# Side-chain replacements in a minibinder for a MerR family regulator

## The starting design

The starting design was a helical, 76-residue minibinder modelled against a MerR family transcriptional regulator from Gammaproteobacteria.

Target sequence: MLSRLISRAIIVASLFLSCSSFAAEYDENTVWIDVRPARDFRKGHIEGAINIFHGDIGHKIFQSITDVFKEVHIYDGNNGTFAGLSLEMLMEMGFQEVINEGGYESLLIKLGLSDN

Starting binder: MSEEEREERHGLFASLVALEFFRRLRKHARSPEALREIVREFLALAEAMLEAGEIDEDFYRGFREFVAEYRRMVLN

The predicted pose of the binder on its target:
């Protein structure tokens, strides 16, 4: 009985420490960019995402993000075509890790956030 | 052409101009003179695109301001 309680306490503590530490580090090192028009962003977006229209990435990105070592996740309103252009632009600017997440609707489905 | 299609077209042209500007800087801006020439070329291009209705005034103004700040930061 005692060893089961100790094992459970260790497992629970490990989960709390790992989850809390990882979540804080992940959020601090990761940024999400929504490159859709502002009207689409206002209708719904990935929580915490920054809205920068894809046509504005080149001249506005450093107003929001100055650390090129952040892990950047980009999505657009279609199939990832404009997110891909934004990715190429960010890579030219020195961003080290940029991920094209594709279109918003497909992303919601993939993340399990769609209402069907 | 719908308003949404027009907006996507303007966004596409704006993205392509900015992408080519940074590619040109990375590959060819090896002196203050080269930087000034690239800036002049792309400001003229952006102005022509504005006149042709390929980009809007908000992008043009933002691009001009960014280019001016970028040149100052890189050369100072």

Binder helix 1 made most of the contacts, running from target Pro37 and Arg39, past His54, to target Met89, Glu92 and Met93. Binder helix 3 rested against a target loop at His59. Every structure and outcome described here was computed, and none was measured. Each design replaced binder residues in the baseline, the best design up to that point.

## F59H/F66Y

Binder Phe59 and Phe66 both packed against target His59. Replacing them produced a predicted loss, with no reliable binding pose. More polar rings may have suited this contact less well, although the two effects were not separated.

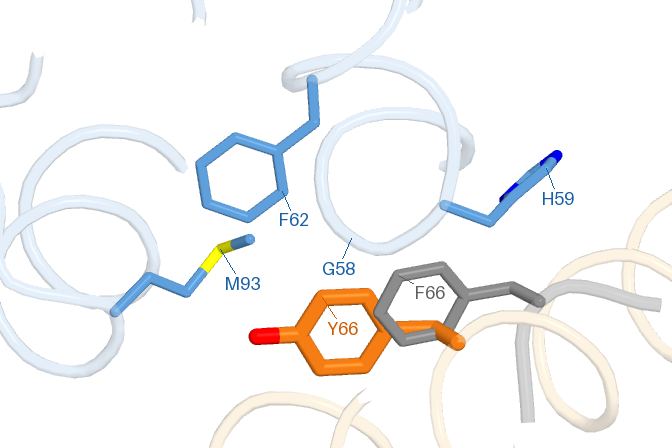
F66Y near target His59 and Phe62, with the old side chain gray, the new one orange and target residues blue. In every panel, a dashed line is a polar contact in that particular model; the text goes by what most predictions agree on, which may be fewer bonds.

## S15Y/R23G/F59A

Binder Ser15 hydrogen-bonded to target His54, including its backbone, while Arg23 lay against target Glu92 and Phe59 against target His59. The design underperformed in silico and could not be placed confidently. Tyrosine may have crowded the serine's site, and the other replacements removed contacting side chains.

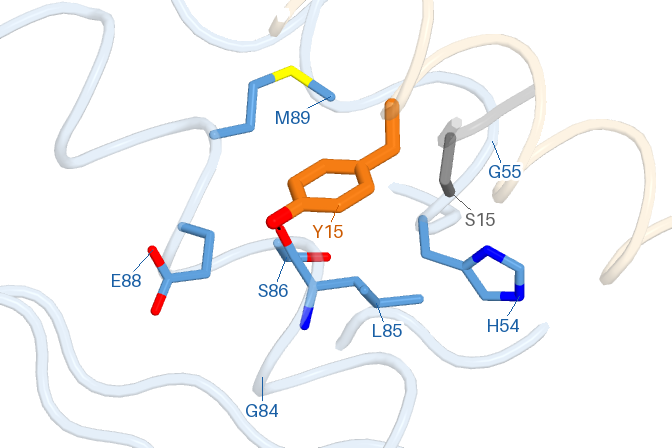
S15Y near target His54, Leu85 and Met89.

## G11A/F63H

Binder Gly11 grazed target Phe53, His54 and Gly55, and Phe63 brushed target His59. A predicted loss followed, and the pose became uncertain. Such light contacts explained little, though even a methyl group might have been too large at position 11.

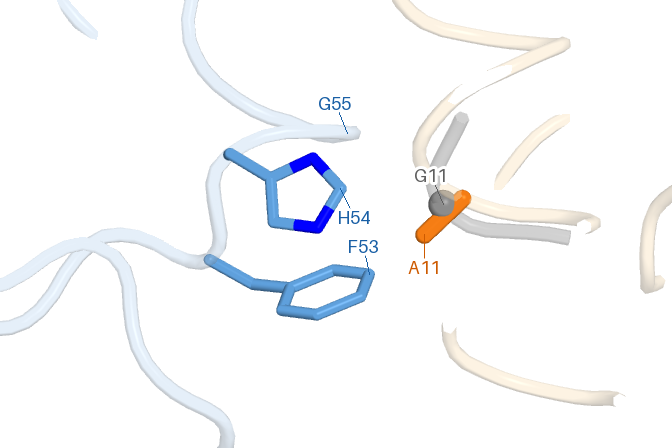
G11A, overlaid on the earlier pose, beside target Phe53, His54 and Gly55.

## S15A/G62S

These replacements affected binder Ser15, the partner of target His54, and Gly62, at the fringe of target His59. The design underperformed the starting binder in silico. No dependable pose emerged, plausibly because alanine lacks serine's hydrogen-bonding hydroxyl.

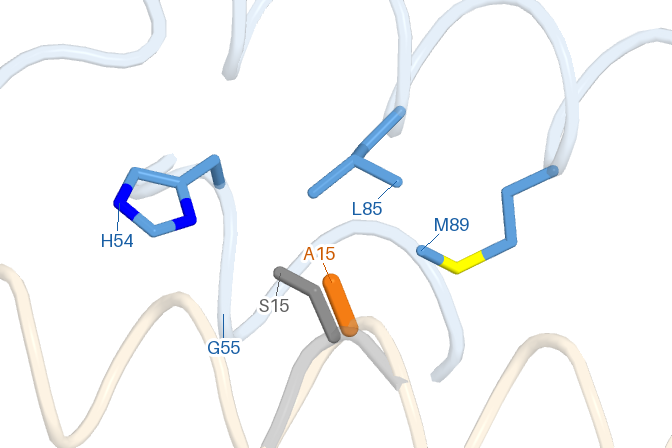
S15A, overlaid on the earlier pose, beside target His54 and Gly55.

## V17F/F22Y

Binder Val17 had no consistent target contact, whereas Phe22 packed against target Gly58 and Met93. The pair gave a large predicted gain and became the baseline.

Tyr22 kept the ring's packing and added a hydrogen bond to the backbone of target Gly58. Tyrosine suits a site where nonpolar surface borders an exposed backbone group, so this bond probably helped. Phe17 made no steady contact, but an indirect contribution remained possible.

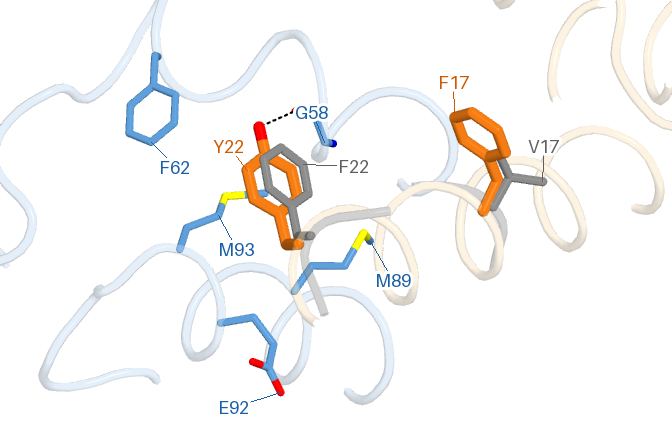
V17F/F22Y, shown with target Gly58, Met89 and Met93.

## A18S/F66Y

Binder Ala18 lightly touched target Gly58 and Met89, and Phe66 met target His59. With a hydroxyl added to each, the design underperformed by a wide margin in silico. It had no reliable pose, and the contacts did not explain why.

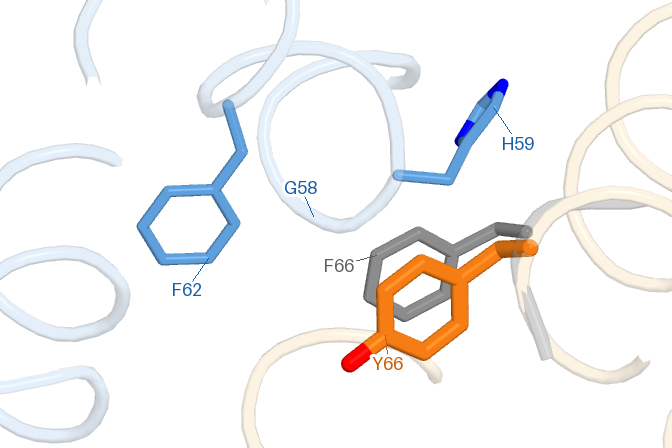
F66Y, overlaid on the earlier pose, near target Gly58, His59 and Phe62.

## F66Y/R71E

Binder Phe66, against target His59, was replaced together with Arg71, which had no regular target partner. The predicted loss was large, and placement was uncertain. Reversing a charge could have disturbed helix 3, but neither replacement was isolated.

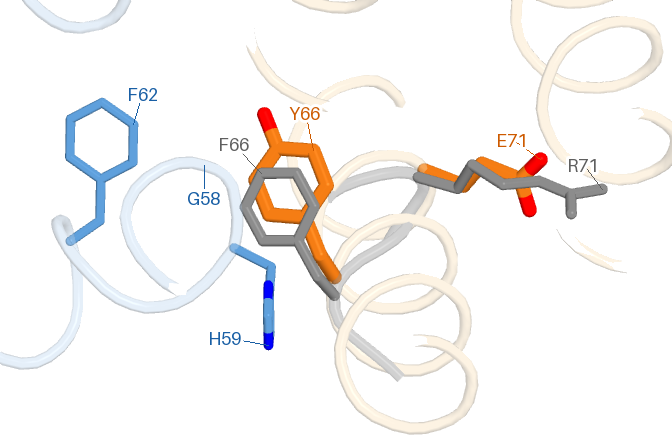
F66Y/R71E, overlaid on the earlier pose, with target His59 and Phe62.

## E7Q/F66M

Binder Glu7 packed on target Pro37 and formed a salt bridge with target Arg39, while Phe66 contacted target His59. The design roughly matched the baseline in silico and was not adopted.

Gln7 hydrogen-bonded to target Arg39 and packed on target Pro37 and Phe53, and Met66 maintained the contact with target His59. Each replacement apparently preserved enough of its predecessor's role.

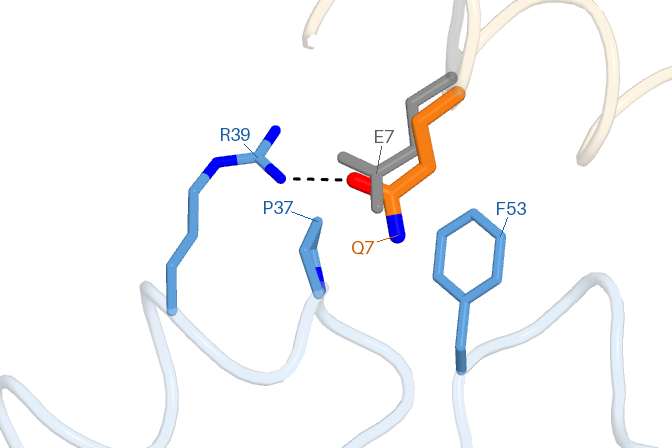
E7Q beside target Pro37, Arg39 and Phe53.

## A18S/F66Y/R71E

Binder Ala18 skimmed target Gly58 and Met89, Phe66 lay on target His59, and Arg71 had no steady contact. Replacing all three brought a large predicted loss. As with the two related pairs, no trustworthy pose was available to show the cause.

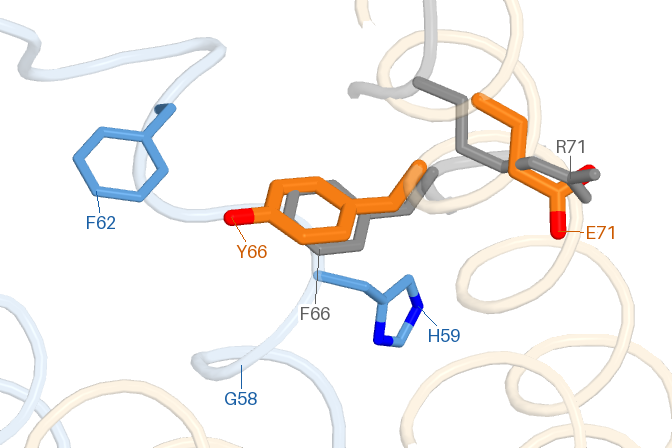
F66Y/R71E, overlaid on the earlier pose, near target Gly58 and His59.

## E7M/R26Y

Binder Glu7 and Arg26 formed salt bridges with target Arg39 and Glu92, respectively. The design underperformed heavily in silico and lacked a defined pose. Removing complementary charges at both ends of the helix 1 interface was a likely reason.

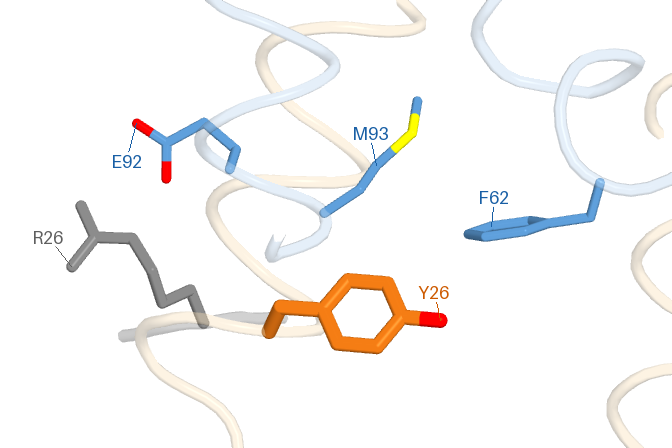
R26Y, overlaid on the earlier pose, near target Glu92 and Met93.

## L16E/F66E

Binder Leu16 just reached target Leu85, and Phe66 packed on target His59. The result was a large predicted loss, with no convincing pose. Carboxylates are costly to shield from water and probably substituted poorly for these hydrophobic side chains.

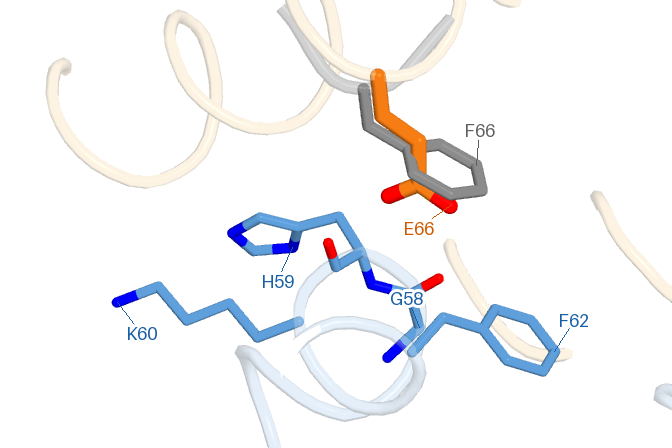
F66E, overlaid on the earlier pose, near target His59 and Lys60.

## E8Q/Y22Q

Binder Glu8 made glancing contact with target His54 and Phe82. Tyr22 packed on target Gly58 and Met93 and hydrogen-bonded to the former's backbone. The design greatly underperformed in silico and could not be positioned reliably. Glutamine can donate a hydrogen bond but lacks a broad ring, which may have mattered at position 22.

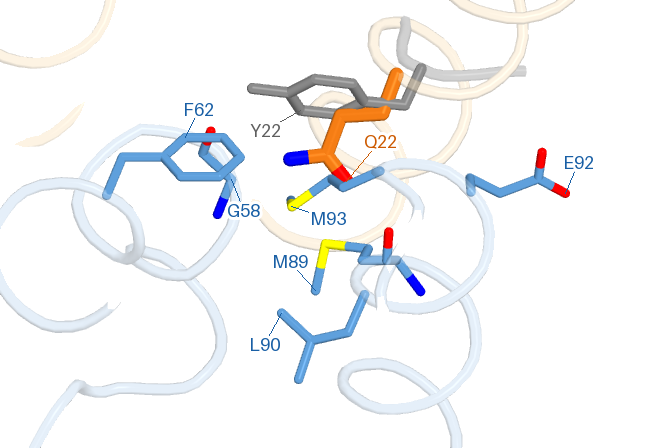
Y22Q, overlaid on the earlier pose, near target Gly58 and Met93.

## H10L/A18S

Binder His10 had no persistent target contact, and Ala18 lay at the edge of target Gly58 and Met89. This design outperformed the baseline in silico and took its place.

Ser18 packed on target Met89, Leu10 gained no steady partner, and binder Glu4 lost a salt bridge with target Arg39. These contacts did not readily explain the gain. Since A18S had also appeared in predicted losses, its effect may have depended on the accompanying replacements.

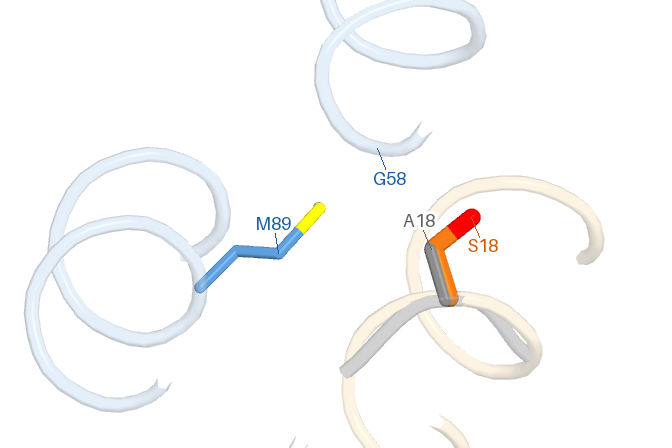
A18S beside target Gly58 and Met89, with the old binder overlaid on the new pose.

## E7D/Y70D

Binder Glu7 contacted target Pro37 and Arg39, and Tyr70 grazed target Ala9. A large predicted loss resulted, and the pose was unresolved. The shorter aspartate may have reached target Arg39 poorly, while losing the ring at position 70 could have loosened the binder's own packing.

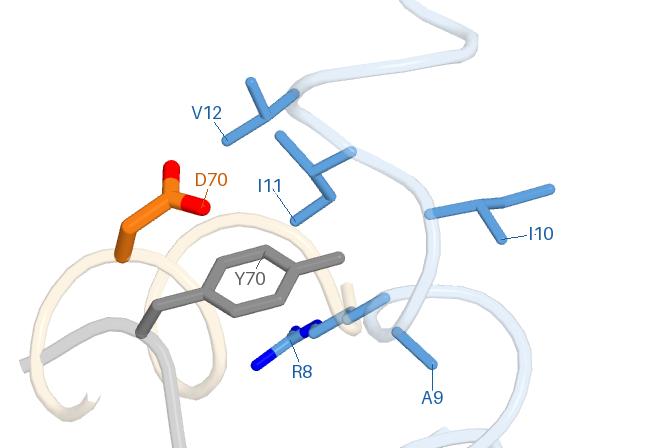
Y70D, overlaid on the earlier pose, near target Arg8 and Ala9.

## F13R/F66Y/M73R

Binder Phe13 had no stable target contact, Phe66 packed on target His59, and Met73 brushed target Arg8. The combination yielded a predicted gain and was carried forward as the baseline.

Tyr66 retained the contact with target His59, and neither arginine engaged the target steadily. Added positive charge might have complemented the acidic target surface from a distance, but the contacts offered no clear explanation. Tyrosine, present in several earlier predicted losses, was evidently compatible with this background.

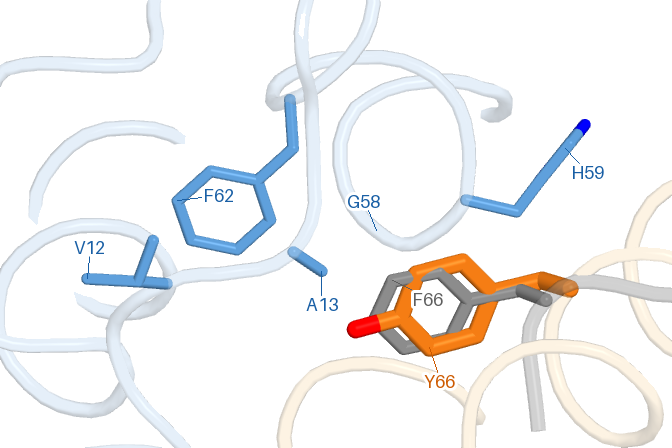
F66Y near target Gly58, His59 and Phe62.

## S15L/L16F

Binder Ser15 hydrogen-bonded to target His54, and Leu16 had marginal contact with target Leu85. The design underperformed sharply in silico.

Leu15 packed on target His54 and Leu85, and Phe16 also met target Leu85, but the serine's hydrogen bonds disappeared. Binder Leu19 shifted from target Glu88 to Glu92, Tyr22 gained contact with target Met89, and Arg23 lost its salt bridge with target Glu88. The extra packing apparently failed to offset the lost polar interactions.

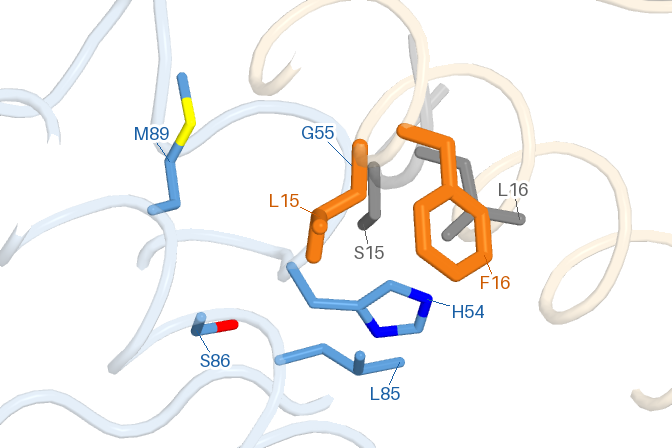
S15L/L16F beside target His54, Leu85 and Met89.

## E7P/R26F

Binder Glu7 paired with target Arg39, and Arg26 both packed against and paired with target Glu92. Their replacement caused a large predicted loss and left no credible pose. Neither new residue could form a salt bridge, and proline may also have distorted helix 1.

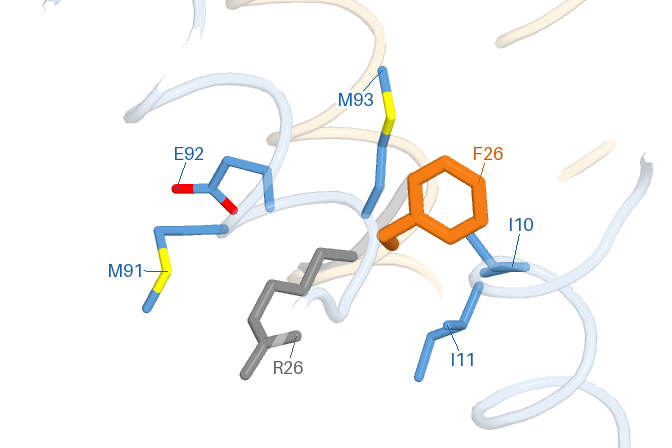
R26F, overlaid on the earlier pose, near target Glu92 and Met93.

## A29R/A44E

Neither binder Ala29, in a loop, nor Ala44, in helix 2, contacted the target consistently. Predicted performance was essentially unchanged, and the baseline was retained. The new side chains also lacked steady partners, which probably explained why their charges were tolerated.

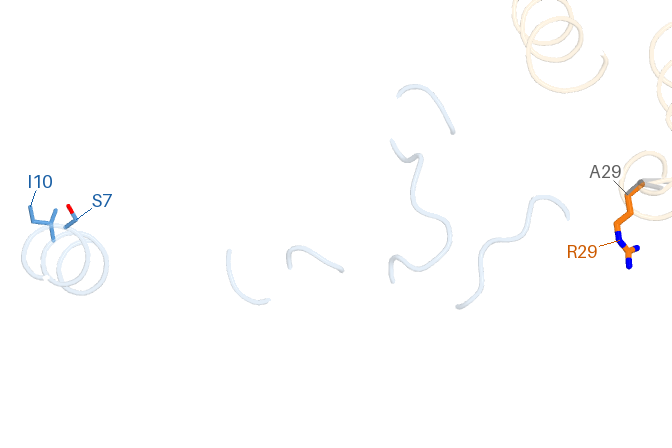
A29R, shown with target Ser7 and Ile10.

## E7R/L35I

Binder Glu7 engaged target Pro37 and Arg39, while Leu35 in helix 2 had no regular target contact. The design underperformed in silico. Arg7 packed on target Pro37 and Phe53, and Ile35 remained without a partner. The salt bridge was gone, and positive charge near target Arg39 was probably unfavorable.

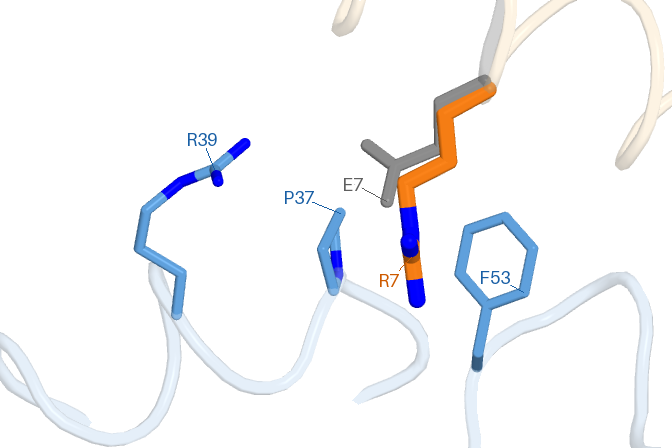
E7R beside target Pro37, Arg39 and Phe53.

## The final design

The best design carried H10L/F13R/V17F/A18S/F22Y/F66Y/M73R. It far outperformed the starting binder in silico, and its interface was predicted with confidence.

Final binder: MSEEEREERLGLRASLFSLEFYRRLRKHARSPEALREIVREFLALAEAMLEAGEIDEDFYRGFREYVAEYRRRVLN

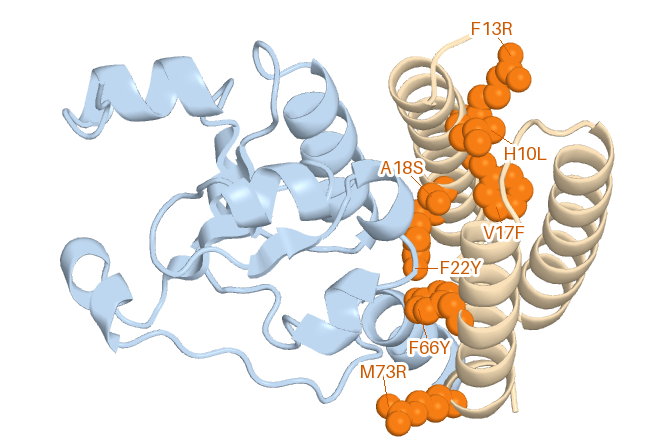
The final complex, with the target pale blue, the binder pale orange and side chains differing from the start as orange spheres.

## What this target wants from a binder

The predictions favored a helix with complementary charges at both ends of its contact face. Binder position 7 suited glutamate opposite target Arg39, with glutamine apparently tolerated. Arginines at binder positions 23 and 26 matched target Glu88 and Glu92.

Between these ends, the predictions favored a small hydrogen-bonding serine at binder position 15, facing target His54, and tyrosine at position 22, packing on target Met93 and bonding to the Gly58 backbone. Binder Leu12 covered target Phe82, Ala14 fitted against target Gly55, and Ser18 and Leu19 met target Met89. On helix 3, target His59 was served by phenylalanine at binder position 59 and a large, uncharged side chain at 66.

Predicted losses accompanied every replacement of binder Ser15, Arg26 or Phe59, glutamine at 22, acids at 16, 66, 70 or 71, and arginine, aspartate, methionine or proline at 7. Because replacements were always made in groups, these preferences remained inferences, and A18S and F66Y showed that the same replacement could fare differently in different combinations.